# Substitutions in a nanobody directed at a glutaredoxin domain-containing protein

The site considered here, on a glutaredoxin domain-containing protein, posed a problem of mixed chemistry. Aromatic and aliphatic side chains lay among polar and charged ones, across helix, strand and loop. A binder at such a surface has to shield nonpolar groups from water while providing partners for the polar groups it buries.

Target sequence, possibly a single domain of the protein: MNAVIYSNGSQECERMASLLKSLGGEFHEYKLDQHFTKQQFQMEFGGDAHYPQCAIGNKHIGDLKETLKYLSDRGMLL

Starting nanobody (VHH) sequence: QLQLVESGGGLVQPGGSLRLSCEASGFTLIFYTMGWYRQAPGKQRELVAFITKYGRTKYADSVKGRFTISRDNAKNTVYLQMNSLRPEDTAIYYCATLGSPPYPGGPGDEYWGKGTPVTVSS

Folding the sequences together gives this model.
Amino acid sequence: MNAVIYSNGSQECERMASLLKSLGGEFHEYKLDQHFTKQQFQMEFGGDAHYPQCAIGNKHIGDLKETLKYLSDRGMLL
Amino acid sequence: QLQLVESGGGLVQPGGSLRLSCEASGFTLIFYTMGWYRQAPGKQRELVAFITKYGRTKYADSVKGRFTISRDNAKNTVYLQMNSLRPEDTAIYYCATLGSPPYPGGPGDEYWGKGTPVTVSS
């Protein structure tokens, strides 16, 4: 799995990272103020977007809740 | 050589349509948020629309419902479909890369086209 996480370091971001790791895939984690700015995040994901945000294979999936739903719909949650 | 080249501008009557194209050479657009800007005589350059690398679009209020931004990453091209044109849309239109969060292989540089003129007049 080629996944990307945009993170602000919150507990939800850690849960997203643990979730993707448990699926046995590789992912890249980008950190707010290390790799991107809040402005870049809001431009990409919207002014109301919450951390974290996930993309898989160049497709934006969403925050933790949206990613869990995406994986559940595809039978990938244990 | 890295550049953006706009085309499709011209003279059109009010209510008419134009389709602007912006083709990149020397680099791939797949990693960029792309924008269309315009500058009317005596005014500051303004953002008209953008499309993010994941496909989210946003429009200036003055063009919502009339303009559509799109991208074709296979052709390394971004488009601006302009419908129901008005005299106040008269400007030089520029294509540019905008900042976005990183993606593996993502960009470091800002690129601008030289512009394509659009005149909307009776």

All structures and effects on binding were computed, and none was measured. Residues were numbered sequentially along each chain, without an antibody numbering scheme. Each design was compared with the parent, meaning the best design up to that point.

## Design 1: S100G

The CDR3 substitution S100G was predicted to be tolerated, with essentially no change. Glycine removed a hydroxyl and allowed more backbone freedom, but neither version could be placed reliably on the target, so no contacts could be compared. The starting sequence remained the parent.

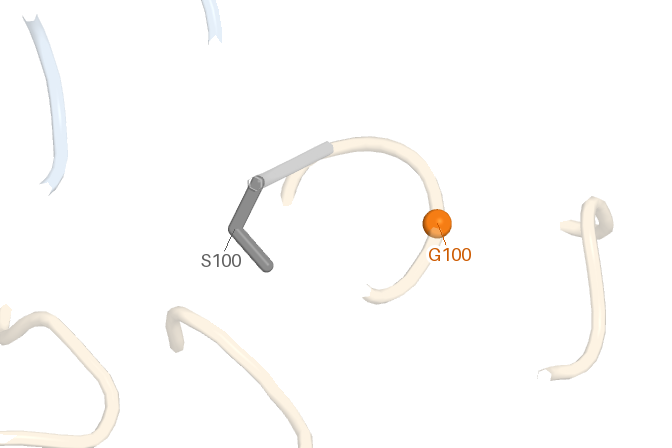
S100G, with the old binder overlaid on the new pose; close-ups show old side chains in gray, new ones in orange and target residues in blue, though none was near enough to draw here. Dashes in these pictures mark polar contacts in a single prediction; the text counts only contacts that most of the models share.

## Design 2: F50V+Y54T+P101Y

The predicted effect of F50V+Y54T+P101Y was negative. Two CDR2 aromatics became small, branched residues, and a CDR3 proline became aromatic. The binding geometry stayed uncertain, leaving the decline unexplained, and the substitutions were dropped.

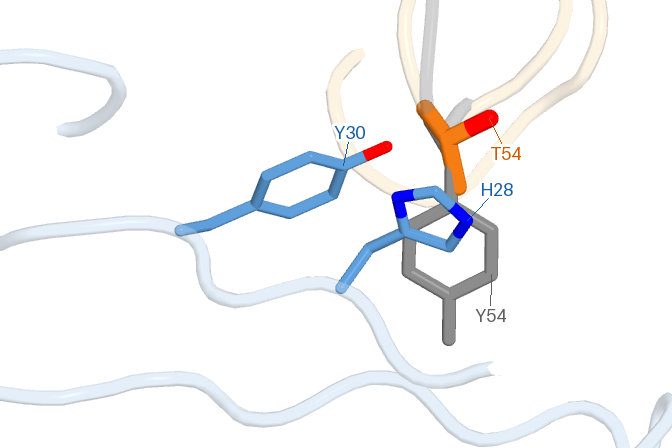
Y54T near target H28 and Y30, with the old binder overlaid on the new pose.

## Design 3: Y103S

Y103S, in CDR3, was predicted to be advantageous and gave the new parent. A credible complex emerged, in which S103 only grazed target Y6 and Y30. Because serine contributed so little contact, the gain may have come from removing a bulky ring that had kept neighboring residues from settling against the target.

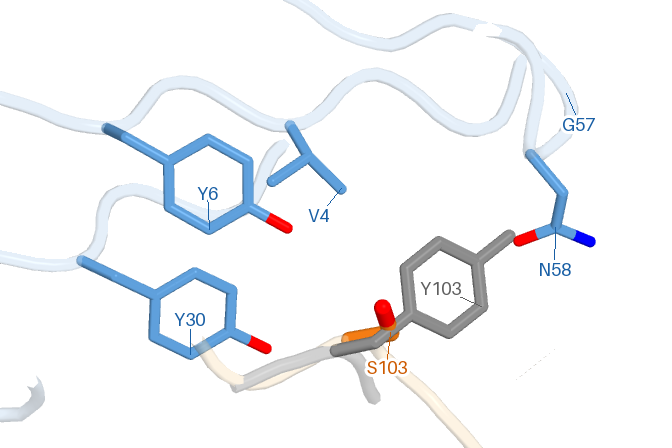
Y103S with target V4, Y6, Y30, G57 and N58.

## Design 4: Y54K

Y54K was predicted to be highly damaging. In the parent, this CDR2 tyrosine lay against target E44, F45, A55, N58 and H60, and it hydrogen-bonded to target Y6 and, through a backbone contact, to E44. With lysine, no dependable complex was obtained. A flexible, charged chain was probably a poor replacement for a flat ring in this partly nonpolar setting.

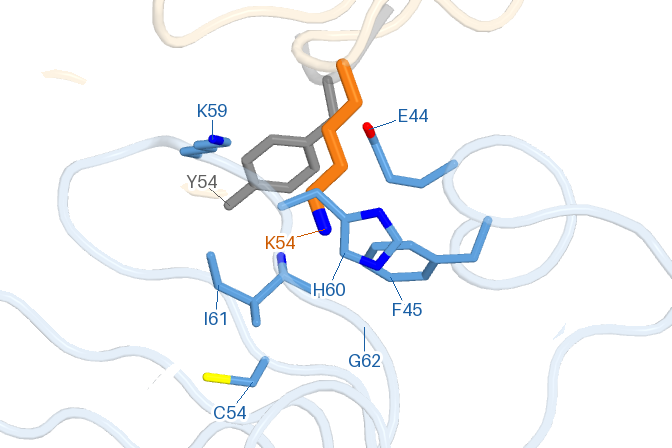
Y54K overlaid on the parent's pose, with target E44, F45, C54, K59, H60, I61 and G62.

## Design 5: R56Q

For R56Q, also in CDR2, the predicted effect was strongly negative. The arginine had hydrogen-bonded to the backbone of target M43 and rested against target G46, whereas the variant had no well-defined placement. Glutamine can also donate hydrogen bonds, but it is shorter and uncharged and may have failed to reach that backbone.

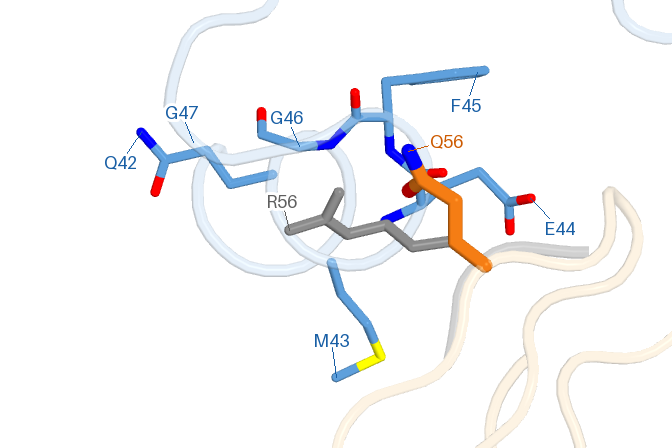
R56Q overlaid on the parent's pose, beside target Q42 through G47.

## Design 6: T33K+P104F

Together, T33K+P104F were predicted to be severely damaging. T33 in CDR1 had hydrogen-bonded to target E44, and P104 in CDR3 had covered the target strand residues V4, H28 and Y30. The variant could not be positioned with confidence, although lysine might in principle have paired with the glutamate. Either larger side chain could have crowded the interface, and their effects were not separable.

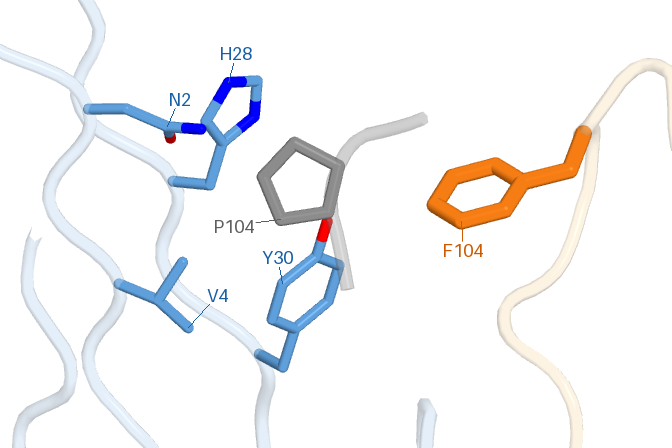
P104F overlaid on the parent's pose, with target N2, V4, H28 and Y30.

## Design 7: R56Y+P101I

R56Y+P101I had a positive predicted effect, and both substitutions were carried forward. Y56 gave up the arginine's contacts with target M43 and G46, and instead lay against target H60 and hydrogen-bonded to it. In CDR3, I101 kept the proline's contacts with target Y6, Q40 and E44 and exchanged F36 for F45.

The partners of target E44 also shifted: it lost a hydrogen bond with binder T33 and a salt bridge with binder K53, but gained a backbone hydrogen bond with K53. A branched hydrocarbon among aromatic rings plausibly favored packing, although neither substitution could be credited alone.

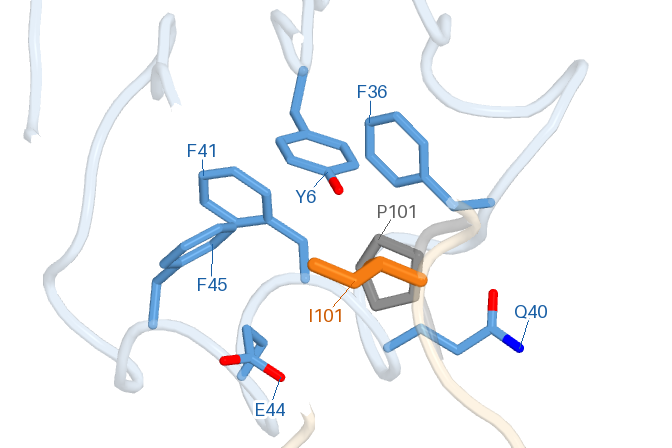
P101I with target Y6, F36, Q40, F41, E44 and F45.

## Design 8: Y54F

The predicted effect of Y54F was negative. Phenylalanine preserved most of the ring's packing and the backbone hydrogen bond to target E44, and it also met target K59, but it lost both the hydrogen bond and the packing with target Y6. Nearby, binder K53 lost its bond to E44, and binder Y56 disengaged from H60. The tyrosine hydroxyl therefore seemed to help position CDR2 as a whole, and Y54 was kept.

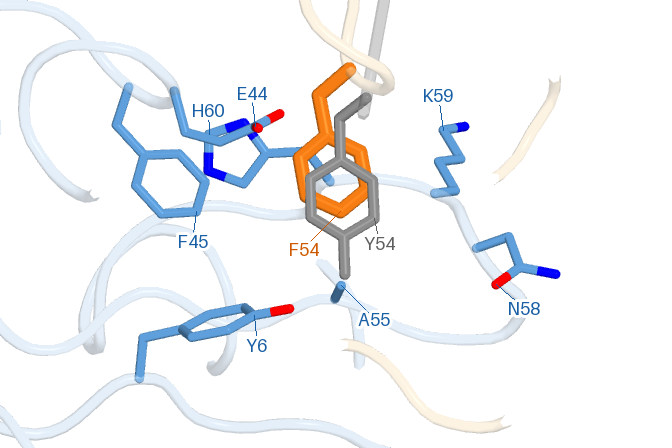
Y54F with target Y6, E44, F45, A55, N58, K59 and H60.

## Design 9: T33D

T33D was predicted to be very damaging. In this parent, T33 made only glancing contact with target M43 and E44, yet aspartate left the complex without a reliable geometry. A likely reason was repulsion between the new carboxylate and E44, which would not require close packing.

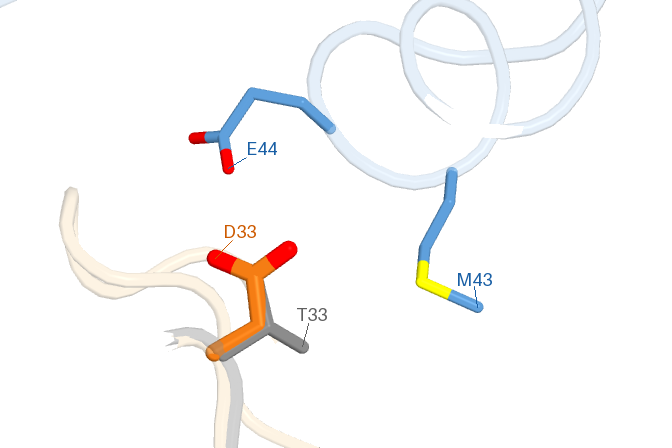
T33D overlaid on the parent's pose, with target M43 and E44.

## Design 10: F31A+T33D+S100G

A strongly negative effect was predicted for F31A+T33D+S100G. F31 in CDR1 had had no consistent target contact, while T33 had brushed target M43 and E44, and S100 target Q40. No convincing complex remained. T33D alone had done similar harm to the same parent and was a sufficient explanation, so little could be learned about its companions.

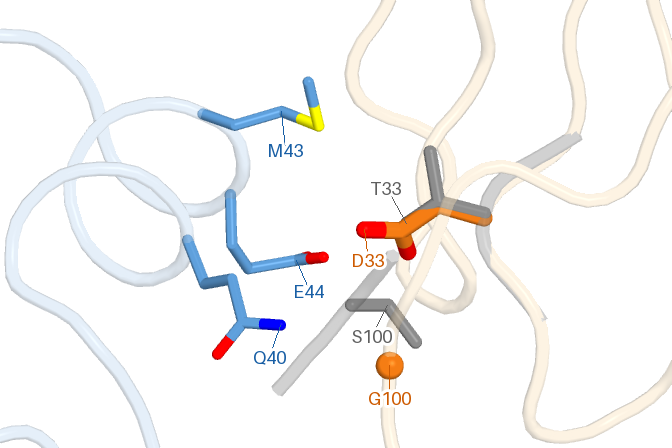
T33D and S100G overlaid on the parent's pose, with target Q40, M43 and E44.

## Design 11: Y56R+G99P+S100G

Y56R+G99P+S100G was predicted to be advantageous and became the parent. The restored arginine traded the tyrosine's contacts with target H60 for the earlier hydrogen bond to the M43 backbone, and binder T52 now lay against M43 too. In CDR3, position 99 still only skimmed target Q40 and M43, and position 100 only Q40.

Proline restricts a backbone and glycine frees it, so the pair may have favored a suitable loop shape, though their effect could not be separated from that of Y56R. The result also showed that Y56 was dispensable in this background.

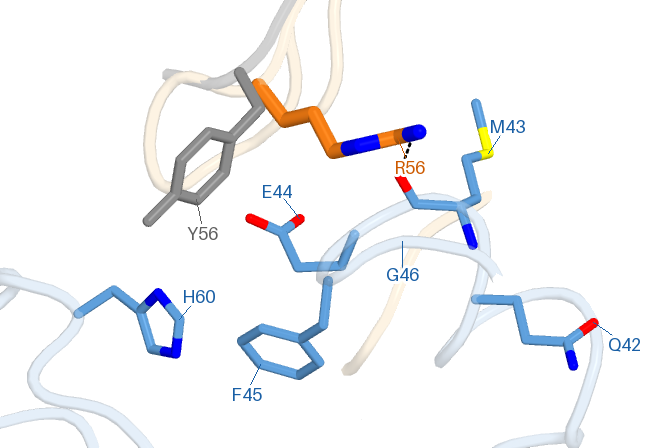
Y56R with target Q42, M43, E44, F45, G46 and H60.

## Design 12: R56L+G100Y+I101R

The predicted effect of R56L+G100Y+I101R was sharply negative. The variant had no trustworthy placement, and each substitution offered a possible cause. Leucine could not supply the arginine's hydrogen bond to the target M43 backbone, and tyrosine added bulk where glycine had just reached target Q40. R101 put a charge where isoleucine had nestled among target Y6, Q40, E44 and F45.

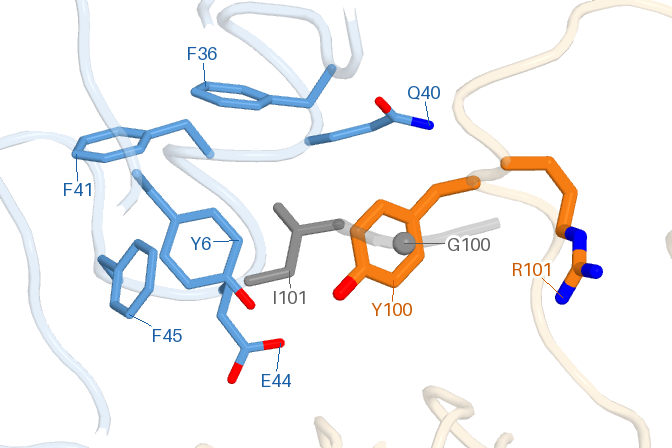
I101R and G100Y overlaid on the parent's pose, with target Y6, F36, Q40, F41, E44 and F45.

## Design 13: I101D+P102Y+S103M

The consecutive CDR3 substitutions I101D+P102Y+S103M were predicted to be highly damaging. In the parent, P102 had made a backbone hydrogen bond to target Y6 and fitted against the rings of Y6, Y30, H35 and F36, between the well-packed I101 and the lightly engaged S103. The variant's binding mode was unresolved. Aspartate near target E44, loss of the compact proline and renewed bulk at position 103 could each have contributed.

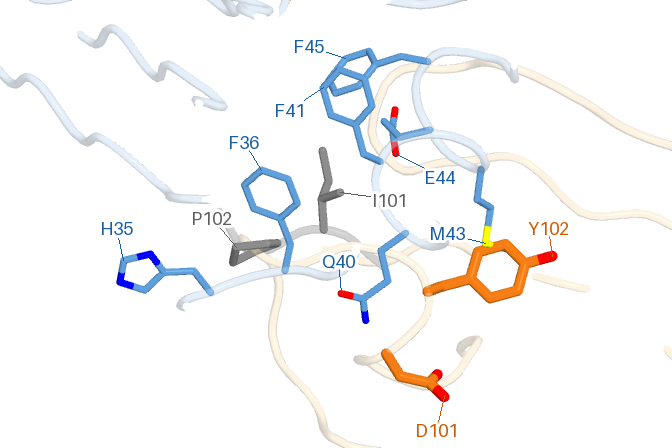
I101D and P102Y overlaid on the parent's pose, with target H35, F36, Q40, F41, M43, E44 and F45.

## Design 14: P107S

For P107S the predicted effect was positive, and the substitution was retained. Neither residue at this CDR3 position made persistent contact with the target, so the contacts did not explain the gain. Releasing the proline's backbone constraint may have let the loop sit more comfortably.

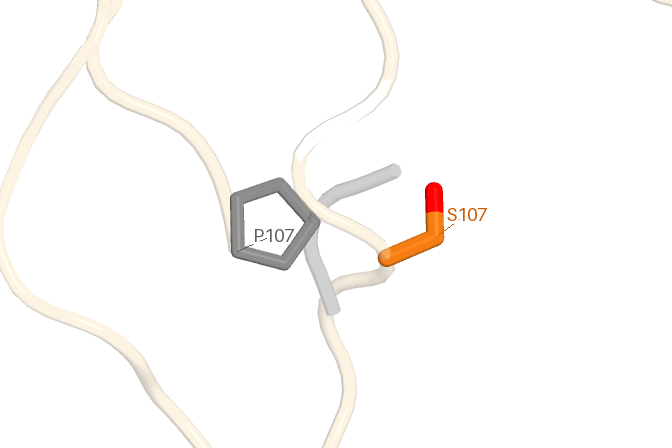
P107S, with no target residue near enough to draw.

## Design 15: Y54L+G55N

Y54L+G55N was predicted to be severely damaging. The modelled complex persisted, with L54 keeping the backbone hydrogen bond to target E44 and contacts with E44, F45, A55, N58 and H60. Like phenylalanine, however, leucine lost the interactions with target Y6. N55 touched E44 as lightly as glycine had, but might have strained the CDR2 turn, so the penalty could not be assigned to Y54L alone.

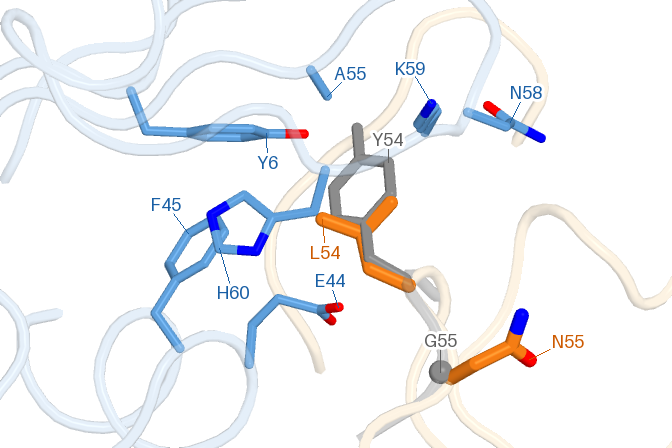
Y54L and G55N with target Y6, E44, F45, A55, N58, K59 and H60.

## Design 16: K53Y+Y54D

K53Y+Y54D had a strongly negative predicted effect. Both parent residues had formed backbone hydrogen bonds to target E44, and Y54 had also engaged target Y6, F45, A55, N58 and H60. The variant could not be placed reliably. Exchanging the ring for a carboxylate near E44 was a plausible cause, though K53Y may have added to the loss.

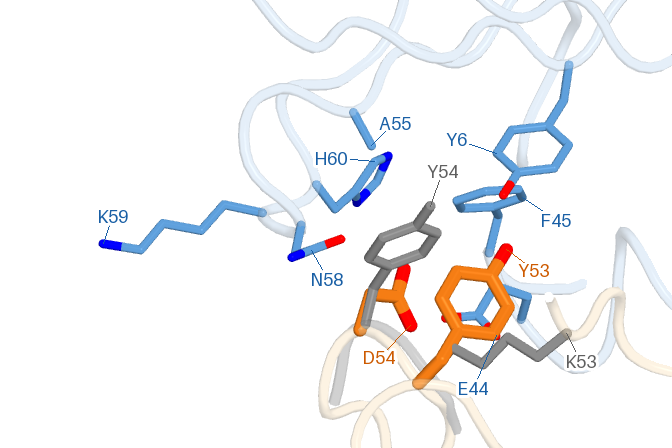
Y54D and K53Y overlaid on the parent's pose, with target Y6, E44, F45, A55, N58, K59 and H60.

## G99P+S100G+P101I+Y103S+P107S and the requirements of the site

Design 14, carrying G99P+S100G+P101I+Y103S+P107S, was the best overall. It was predicted to be far better than the start, and its interface was modelled with moderate confidence.

Final sequence: QLQLVESGGGLVQPGGSLRLSCEASGFTLIFYTMGWYRQAPGKQRELVAFITKYGRTKYADSVKGRFTISRDNAKNTVYLQMNSLRPEDTAIYYCATLPGIPSPGGSGDEYWGKGTPVTVSS

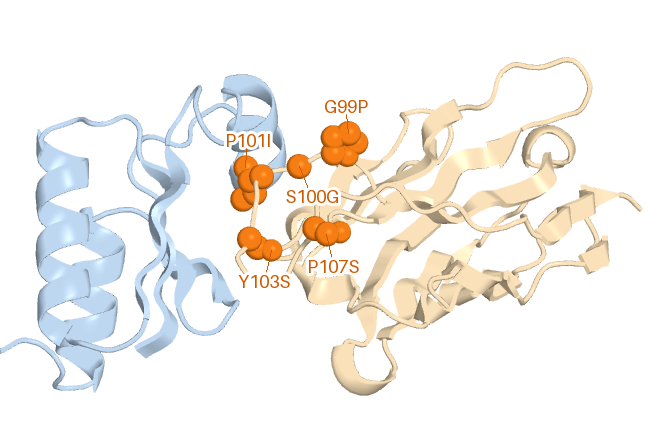
The whole final complex, with the target in pale blue, the binder in pale orange and side chains that differ from the start as orange spheres.

The predictions favored an interface shared between CDR2 and CDR3. In CDR2, they favored tyrosine at position 54, combining a ring against target F45, A55, N58 and H60 with a hydrogen bond to target Y6; every design that replaced it fared worse. Binder F50 and T52 covered target M43, while T52, K53 and Y54 hydrogen-bonded to target E44. Position 56 appeared to suit a long hydrogen-bonding side chain, either arginine or, alongside P101I, tyrosine.

In CDR3, the favored design set nonpolar residues against the target's aromatic surface: I101 against Y6, F36 and F45, P102 against Y6, Y30, H35 and F36, and P104 against V4, H28 and Y30. Serine was preferred to tyrosine at binder position 103 and to proline at 107, despite little or no contact. The predictions argued directly against aspartate at position 33, beside target E44, and against glutamine at 56. On the weaker evidence of combined substitutions, they also favored avoiding either charge at 101 and large aromatics in place of P102 and P104.